The target is a HypC/HybG/HupF family hydrogenase formation chaperone from Spartinivicinus.

Target sequence: MCLGIPAKIIAITDLANSLALAETAGVQRQVSVAMLTLKGKTIESLVGEWVLLHVGFAMALINQEEADRALDLLAQMDPDSQ

Starting antibody Fv, numbered sequentially along each chain: VH: QVQLVQSGAEVKKPGSSVKVSCKASGGTLSTSFVSWVRQAPGQGLEWMGWILPILDTANYAQKFQGRVIITADESSNTAYMELNSLKSEDTAVYYCAKEVPIPEDPFGEPYGPPLGIWGQGTMVTVSS VL: DIVLTQTPLSLPVSLGDQASISCRSSQSLDNELELENFHWYLQKPGQSPKLLIYKVSERYSGVPDRFSGSGSGTDFTLKISRVEAEDLGVYFCSQLSLLPLLTFGAGTKLELK

A model of the two together, with the target as the first chain:
Amino acid sequence: MCLGIPAKIIAITDLANSLALAETAGVQRQVSVAMLTLKGKTIESLVGEWVLLHVGFAMALINQEEADRALDLLAQMDPDSQ
Amino acid sequence: QVQLVQSGAEVKKPGSSVKVSCKASGGTLSTSFVSWVRQAPGQGLEWMGWILPILDTANYAQKFQGRVIITADESSNTAYMELNSLKSEDTAVYYCAKEVPIPEDPFGEPYGPPLGIWGQGTMVTVSS
Amino acid sequence: DIVLTQTPLSLPVSLGDQASISCRSSQSLDNELELENFHWYLQKPGQSPKLLIYKVSERYSGVPDRFSGSGSGTDFTLKISRVEAEDLGVYFCSQLSLLPLLTFGAGTKLELK
Repeated sequence: MCLGIPAKIIAITDLANSLALAETAGVQRQVSVAMLTLKGKTIESLVGEWVLLHVGFAMALINQEEADRALDLLAQMDPDSQ
Repeated sequence: QVQLVQSGAEVKKPGSSVKVSCKASGGTLSTSFVSWVRQAPGQGLEWMGWILPILDTANYAQKFQGRVIITADESSNTAYMELNSLKSEDTAVYYCAKEVPIPEDPFGEPYGPPLGIWGQGTMVTVSS
Repeated sequence: DIVLTQTPLSLPVSLGDQASISCRSSQSLDNELELENFHWYLQKPGQSPKLLIYKVSERYSGVPDRFSGSGSGTDFTLKISRVEAEDLGVYFCSQLSLLPLLTFGAGTKLELK
């Protein structure tokens, strides 16, 4: 099942602390990309990419198809029992 | 309700290694951060590292980098912590702990790993 | 690394007293992600730690309303309005850095006078 929230990296907001602005379904929030840079990604290369967020941390890069599937699964789960 | 059950107490000699298991029941570990935290006798809590099992992604406290290996086996719903090159100061109770969700945004995304579910602890004694 | 300094290390009380426990961070916790990851735990003798307060001020399930948390920046406080016997034990603050690295304060032992 879906691990976390897909988000698109819009901008790098704090280079020294590896913080980025990410967007999910029109909602923007600050997230950490430190784990991706530890894996050797350049921080600048992340702008425009989709990531999978867990607890405010980007855990993995995902492609558009993966992001679309994750968003669709979240929309199916979003409504409570009514 | 998720429960975490750890392997039994161990007595080890200096220079050896220990591997502690943490098995979950009543829920999956795969999609949650699982932390390992130790407590020496009479001392405070010391975070060792965590793993997100589904991504096989672990992160370690600097103090333990190079000595600790945290892994998980999704098929057995079990996390493991291996500590190598044991010293007497590694004598402690070792806990596994799982985050619980605390949704705060429109999508219910959990923020932060409040360690809401803890194993019973595993006493590891390192003595000559 | 961020260091959390708890004061006092030991807090002797009588039942019914108000208690206040301080946790000071070596770096200011200004980011929303950092504040959302500041928690308090209680460990009773012979037990595993238990989550008490999450996100600085939110009581976890089953925690009585005599517990309250507050703070910002470098200074965080846990208060107990009327100490009961079940409240005795060691209290730990915790934070998650942006790296991320989790750390705990050294603990404050709440004990009878």

Every structure and outcome here was computed, and none was confirmed by experiment.

The first trial combined heavy F33Y, light E36D and light P100V. Heavy F33 had rested against target H54, V55 and M59, light P100 against target M35 and F57, and light E36 had no consistent partner. The result was a predicted loss. The variant could not be placed reliably on the target, so its contacts offered no explanation.

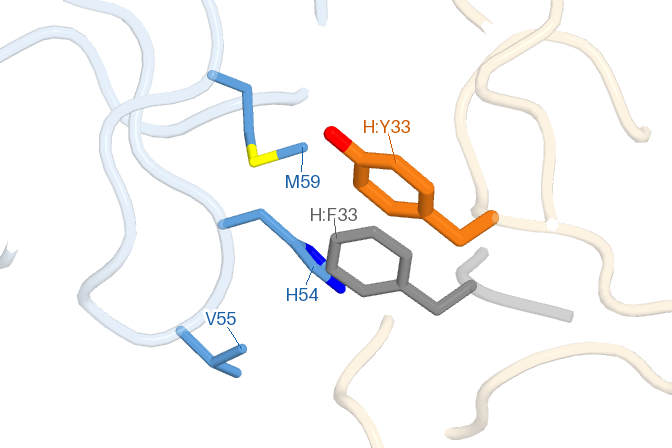
Heavy F33Y near target H54, V55 and M59, with the old side chain in gray, the new one in orange and target residues in blue. Only one of the repeated predictions is pictured each time, with dashes for its possible hydrogen bonds; a bond that most other predictions lack is treated as absent in the text.

Trial 2 made the swap heavy D105E, lengthening a CDR-H3 residue that formed a salt bridge with target R29. The prediction hardly moved, and the starting design remained the parent sequence. The glutamate kept the charge but lost the bridge, suggesting that this pairing contributed little.

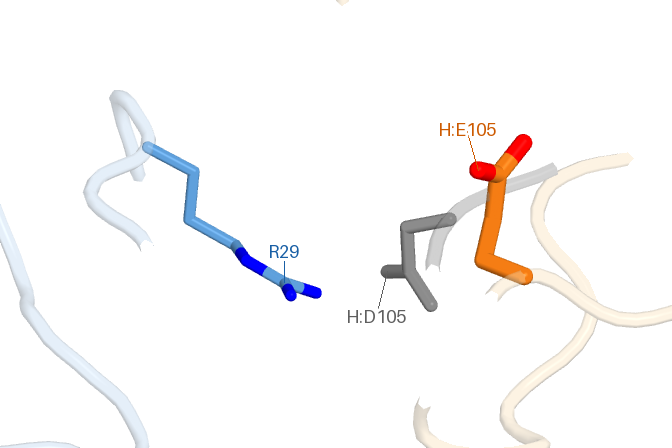
Heavy D105E and target R29.

Next came heavy T31N in CDR-H1, where the threonine lay against target L3. This brought a large predicted gain and became the parent sequence. The asparagine only grazed target C2 and H54, but contacts changed farther away: light N31 gave up a hydrogen bond to target Q30 and met L19, while light L33 and L98 settled against target S32. The benefit may have come from a subtle reseating of the antibody, since the local contacts explained little.

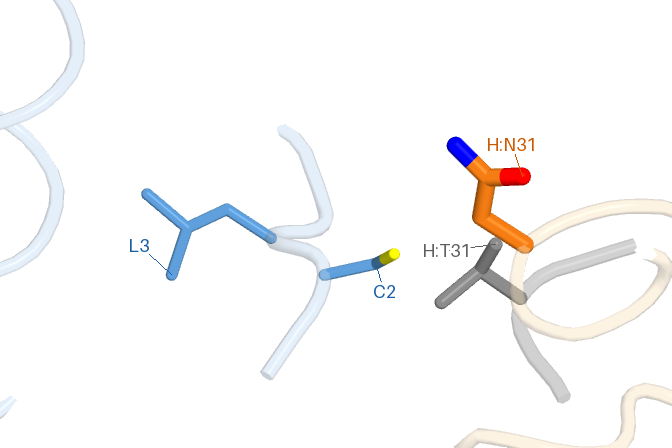
Heavy T31N beside target C2 and L3.

Trial 4 brought together heavy F33L, heavy P113S and light P100M. In the parent sequence, heavy F33 covered target H54, V55 and M59, heavy P113 touched target V55, and light P100 touched target F57. A predicted gain followed, and all three swaps were carried forward. Heavy L33 retained only H54 and heavy S113 just brushed V55, while light M100 reached across target M35, F57 and M59. A long, flexible methionine plausibly suited that hydrophobic patch, though its contribution was not isolated.

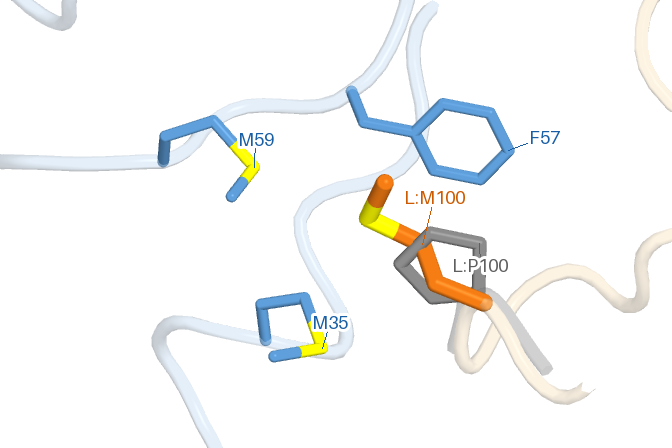
Light P100M with target M35, F57 and M59.

In trial 5, light L98V shortened a CDR-L3 side chain that leaned on target N17 and L19, at a position with a backbone hydrogen bond to target S32. The predicted outcome was unchanged, and the leucine stayed. Valine kept the backbone bond but lost the side-chain contacts, and a salt bridge that the parent sequence made between light E36 and target R29 also disappeared. Neither seemed essential.

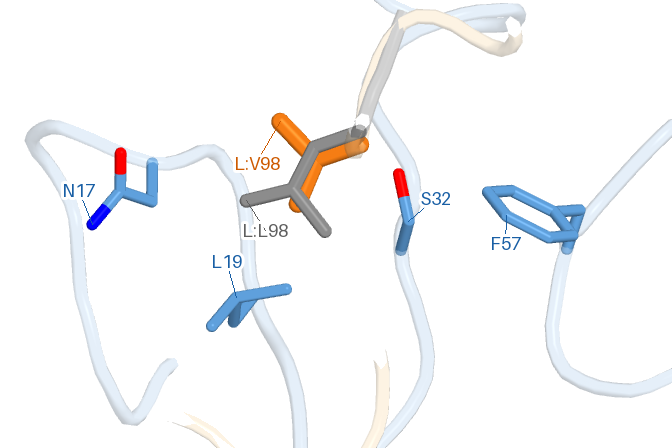
Light L98V among target N17, L19, S32 and F57.

Trial 6 paired heavy W50F with light L33R, E36D and S97G. Heavy W50 had spanned target M35 and M59. On the light chain, L33 lay over target S32, G56 and F57, E36 paired with target R29, and S97 skimmed target F57. Together they produced a large predicted loss. Heavy F50 held only M35, light R33 held only G56, and light D36 made no bridge. Thinner coverage of the hydrophobic surface was a likely cause, despite new contacts from nearby CDR-H2 residues.

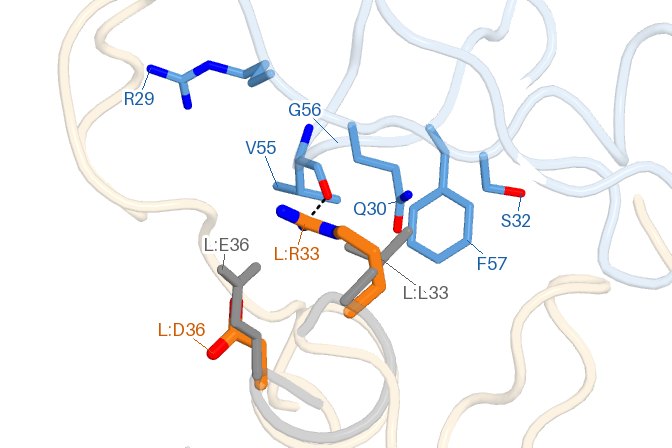
Light L33R and E36D with target R29, Q30, S32, V55, G56 and F57.

Heavy N31R, in trial 7, replaced an asparagine that in the current parent sequence hydrogen-bonded to the backbone of target C2. There was no clear predicted gain or loss, so asparagine was retained. Arginine made only glancing contact with target C2, L3 and H54. The hydrogen bond was therefore unlikely to be the whole reason asparagine had outdone threonine.

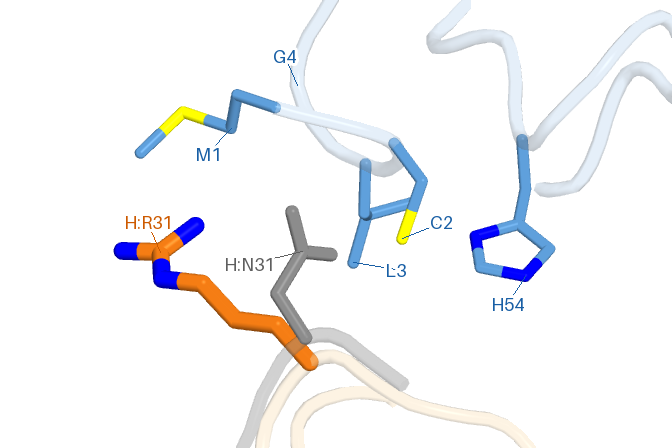
Heavy N31R near target M1, C2, L3, G4 and H54.

Trial 8 tested light E34Q, removing a charge from a CDR-L1 position with no lasting hold on the target. The variant came out level with the parent sequence and was set aside. Glutamine found no partner either, so the charge probably mattered little there.

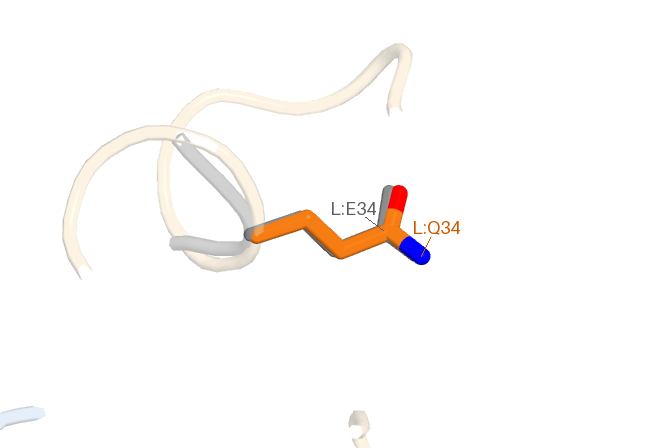
Light E34Q, with no target residue close enough to show.

Trial 9 introduced heavy N31I, D105G and P110L along with light M100L. Heavy N31 had its bond to the target C2 backbone, heavy D105 no longer had a regular partner, and heavy P110 grazed target V55. Light M100 covered target M35, F57 and M59. The predicted loss was large. Heavy I31 lay against target L3, as threonine once had, heavy G105 and L110 made no stable contact, and light L100 kept methionine's partners. Returning to a beta-branched residue at heavy 31 may have undone the earlier gain, or the glycine and the lost proline may have loosened CDR-H3.

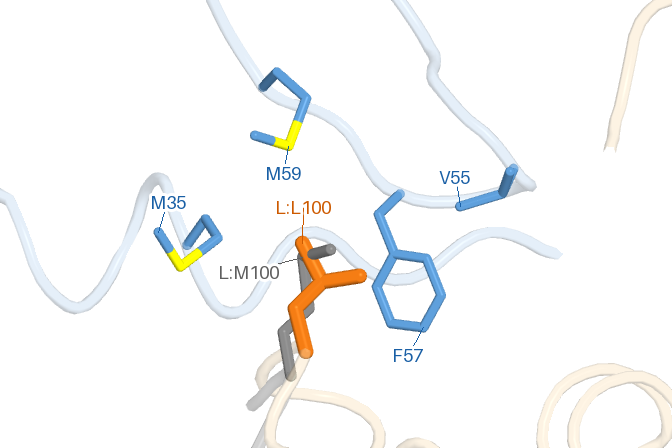
Light M100L against target M35, V55, F57 and M59.

The swaps in trial 10 were heavy L33Y, P106E and F107E, plus light M100Y. Heavy L33 had touched target H54, heavy P106 stood clear, heavy F107 brushed target V27, and light M100 sat on target M35, F57 and M59. This set gave a large predicted loss. The antibody shifted: heavy Y33 still met H54, but light Y100 kept only F57, and neither glutamate engaged the target. Heavy W50 also lost target M59, and heavy L52 lost target H54. Rigid tyrosine rings may have crowded the center of the interface.

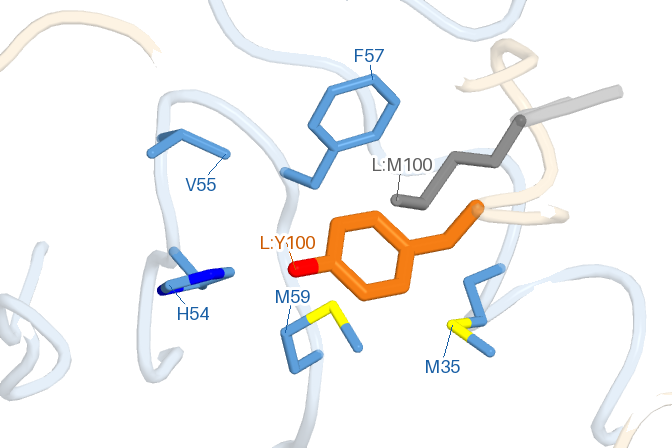
Light M100Y with target M35, H54, V55, F57 and M59.

Trial 11 combined heavy W50L, heavy N59W and light L99Y. Heavy W50 had bridged target M35 and M59, heavy N59 had just reached target M35, and light L99 had rested on target A34 and L38. The prediction registered a loss. Heavy L50 fell out of contact, although the new heavy W59 took over both methionines. Light Y99 kept only A34, and light L33 slipped off target S32. The relocated tryptophan may have been an imperfect substitute, but the tyrosine could also have been responsible.

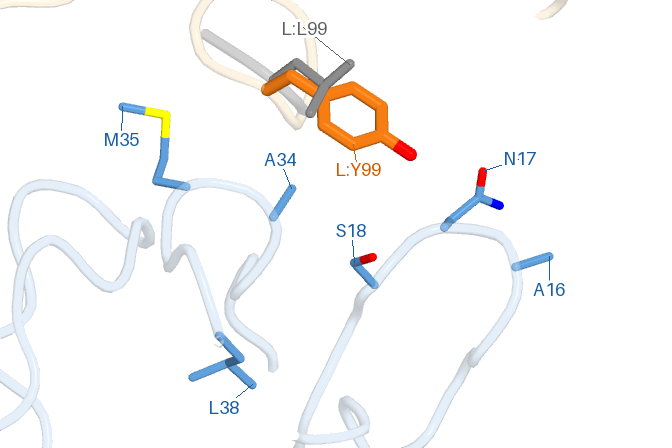
Light L99Y near target A16, N17, S18, A34, M35 and L38.

In trial 12, heavy S32G and S113R accompanied light L33V and E36K. The two heavy serines had lightly touched target H54 and V55, respectively. Light L33 had covered target S32, G56 and F57, and light E36 had paired with target R29. A large predicted loss resulted. The antibody moved, with heavy R113 meeting target V55 and Q82, light V33 meeting target V31 and F57, and light K36 left unpaired. A bulky arginine beside V55, a shorter side chain at light 33 or the reversed charge near R29 could each have displaced it.

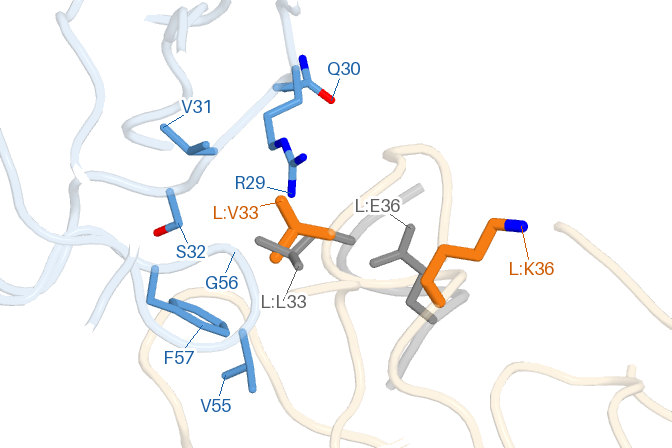
Light L33V and E36K with target R29, Q30, V31, S32, V55, G56 and F57.

Trial 13 made the swaps heavy P101F, E104R and F107L, with light L99N. Heavy P101 and E104 had no persistent contacts, heavy F107 skimmed target V27, and light L99 lay on target A34 and L38. The outcome was a predicted gain, and this variant became the parent sequence. Heavy F101 now pressed against target H54 and V55, heavy L107 stood clear, and light N99 only brushed target A34 and M35. Heavy R104 sat near target R29, a normally unfavorable meeting of positive charges. The added aromatic contact was the most plausible benefit, though it was not tested alone.

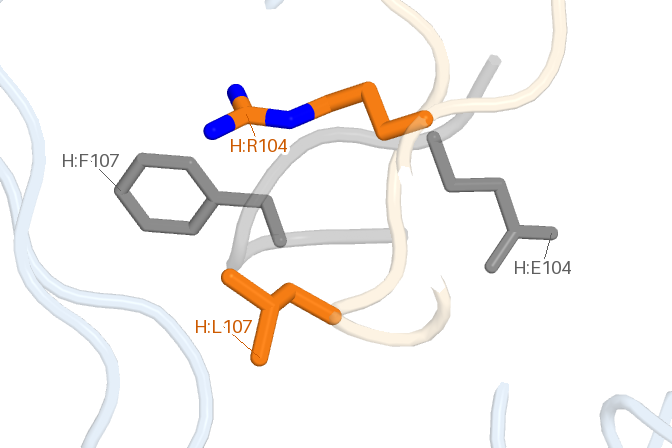
Heavy F107L and E104R, with the old binder laid onto the new pose and no target residue near enough to draw.

Trial 14 tried heavy Y111E. This tyrosine had hydrogen-bonded to target R29 in the starting design but had no regular contact in the parent sequence. The swap made no real predicted difference and was dropped. Glutamate did not engage the target either, so simply adding an acid to this loop was apparently not enough.

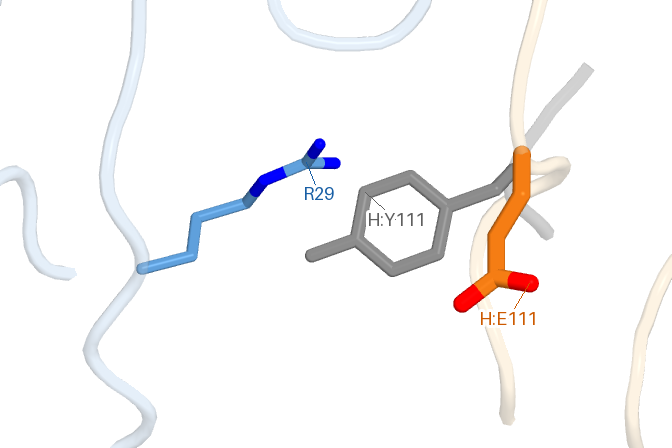
Heavy Y111E and target R29.

Light E58D, in trial 15, shortened a CDR-L2 side chain that had no steady partner on the target. The prediction held level, and glutamate stayed. Aspartate was likewise unengaged, as expected for a conservative swap away from the interface.

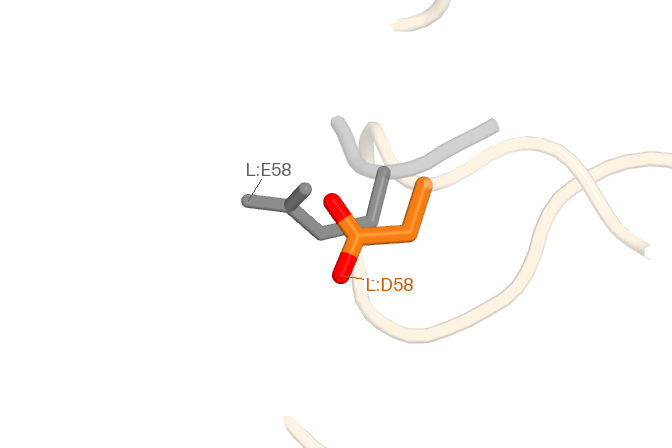
Light E58D, with no target residue within drawing range.

Trial 16 grouped heavy W50L, I54Y, F101Y and E109S. On the target, these positions had respectively contacted M35 and M59, leaned on L3, covered H54 and V55, and formed a salt bridge with R29. The variant roughly matched the parent sequence in the prediction and was not adopted. Heavy L50 lost contact, heavy Y54 grazed target G4 and L52, heavy Y101 kept only target H54, and heavy S109 hydrogen-bonded to target R29. New contacts from heavy L55 to target A60 and heavy T57 to target M59 may have compensated, so the tryptophan was evidently not indispensable.

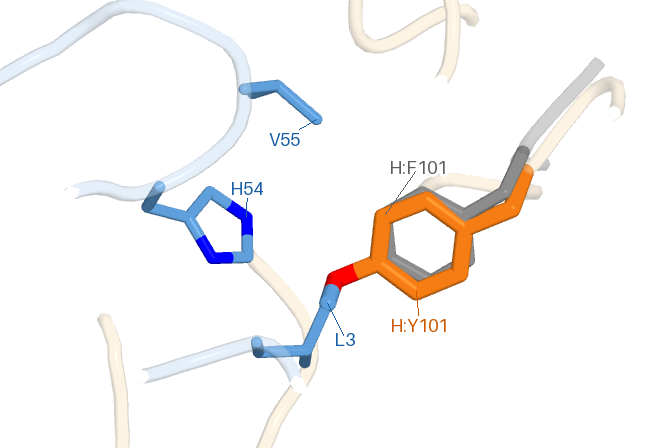
Heavy F101Y beside target L3, H54 and V55.

The best design was the one from trial 13, a large predicted gain over the start with a confidently modelled interface. It carried heavy T31N, F33L, P101F, E104R, F107L and P113S, and light L99N and P100M.

Final sequence: VH: QVQLVQSGAEVKKPGSSVKVSCKASGGTLSNSLVSWVRQAPGQGLEWMGWILPILDTANYAQKFQGRVIITADESSNTAYMELNSLKSEDTAVYYCAKEVFIPRDPLGEPYGSPLGIWGQGTMVTVSS VL: DIVLTQTPLSLPVSLGDQASISCRSSQSLDNELELENFHWYLQKPGQSPKLLIYKVSERYSGVPDRFSGSGSGTDFTLKISRVEAEDLGVYFCSQLSLNMLLTFGAGTKLELK

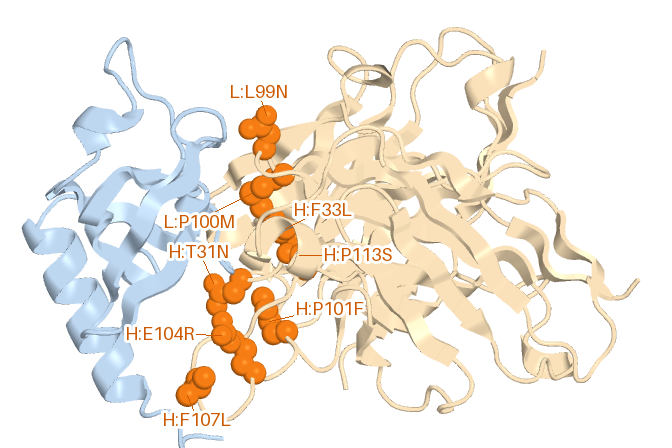
The whole final complex, with the target in pale blue, the binder in pale orange and side chains that differ from the start as orange spheres.

Overall, the predictions favored hydrophobic coverage of target M35, H54, V55, F57 and M59. Heavy L33, L52 and F101 surrounded H54, which also hydrogen-bonded to heavy E99. Heavy W50, L52 and L55 met the methionine surface, light L33 and L96 met F57, and a flexible light M100 spanned M35, F57 and M59. At the edges, heavy I54 lay on target L3, light 98 bonded to target S32 through its backbone, and heavy E109 paired with target R29, although salt bridges to that arginine appeared dispensable.

The clearest single preference was at heavy 31, where asparagine outdid threonine and arginine served about as well. The predictions leaned against isoleucine there, tyrosine at heavy 33 or light 100, and arginine or valine at light 33. Those cautions were less certain, because each came from trials that changed several residues at once.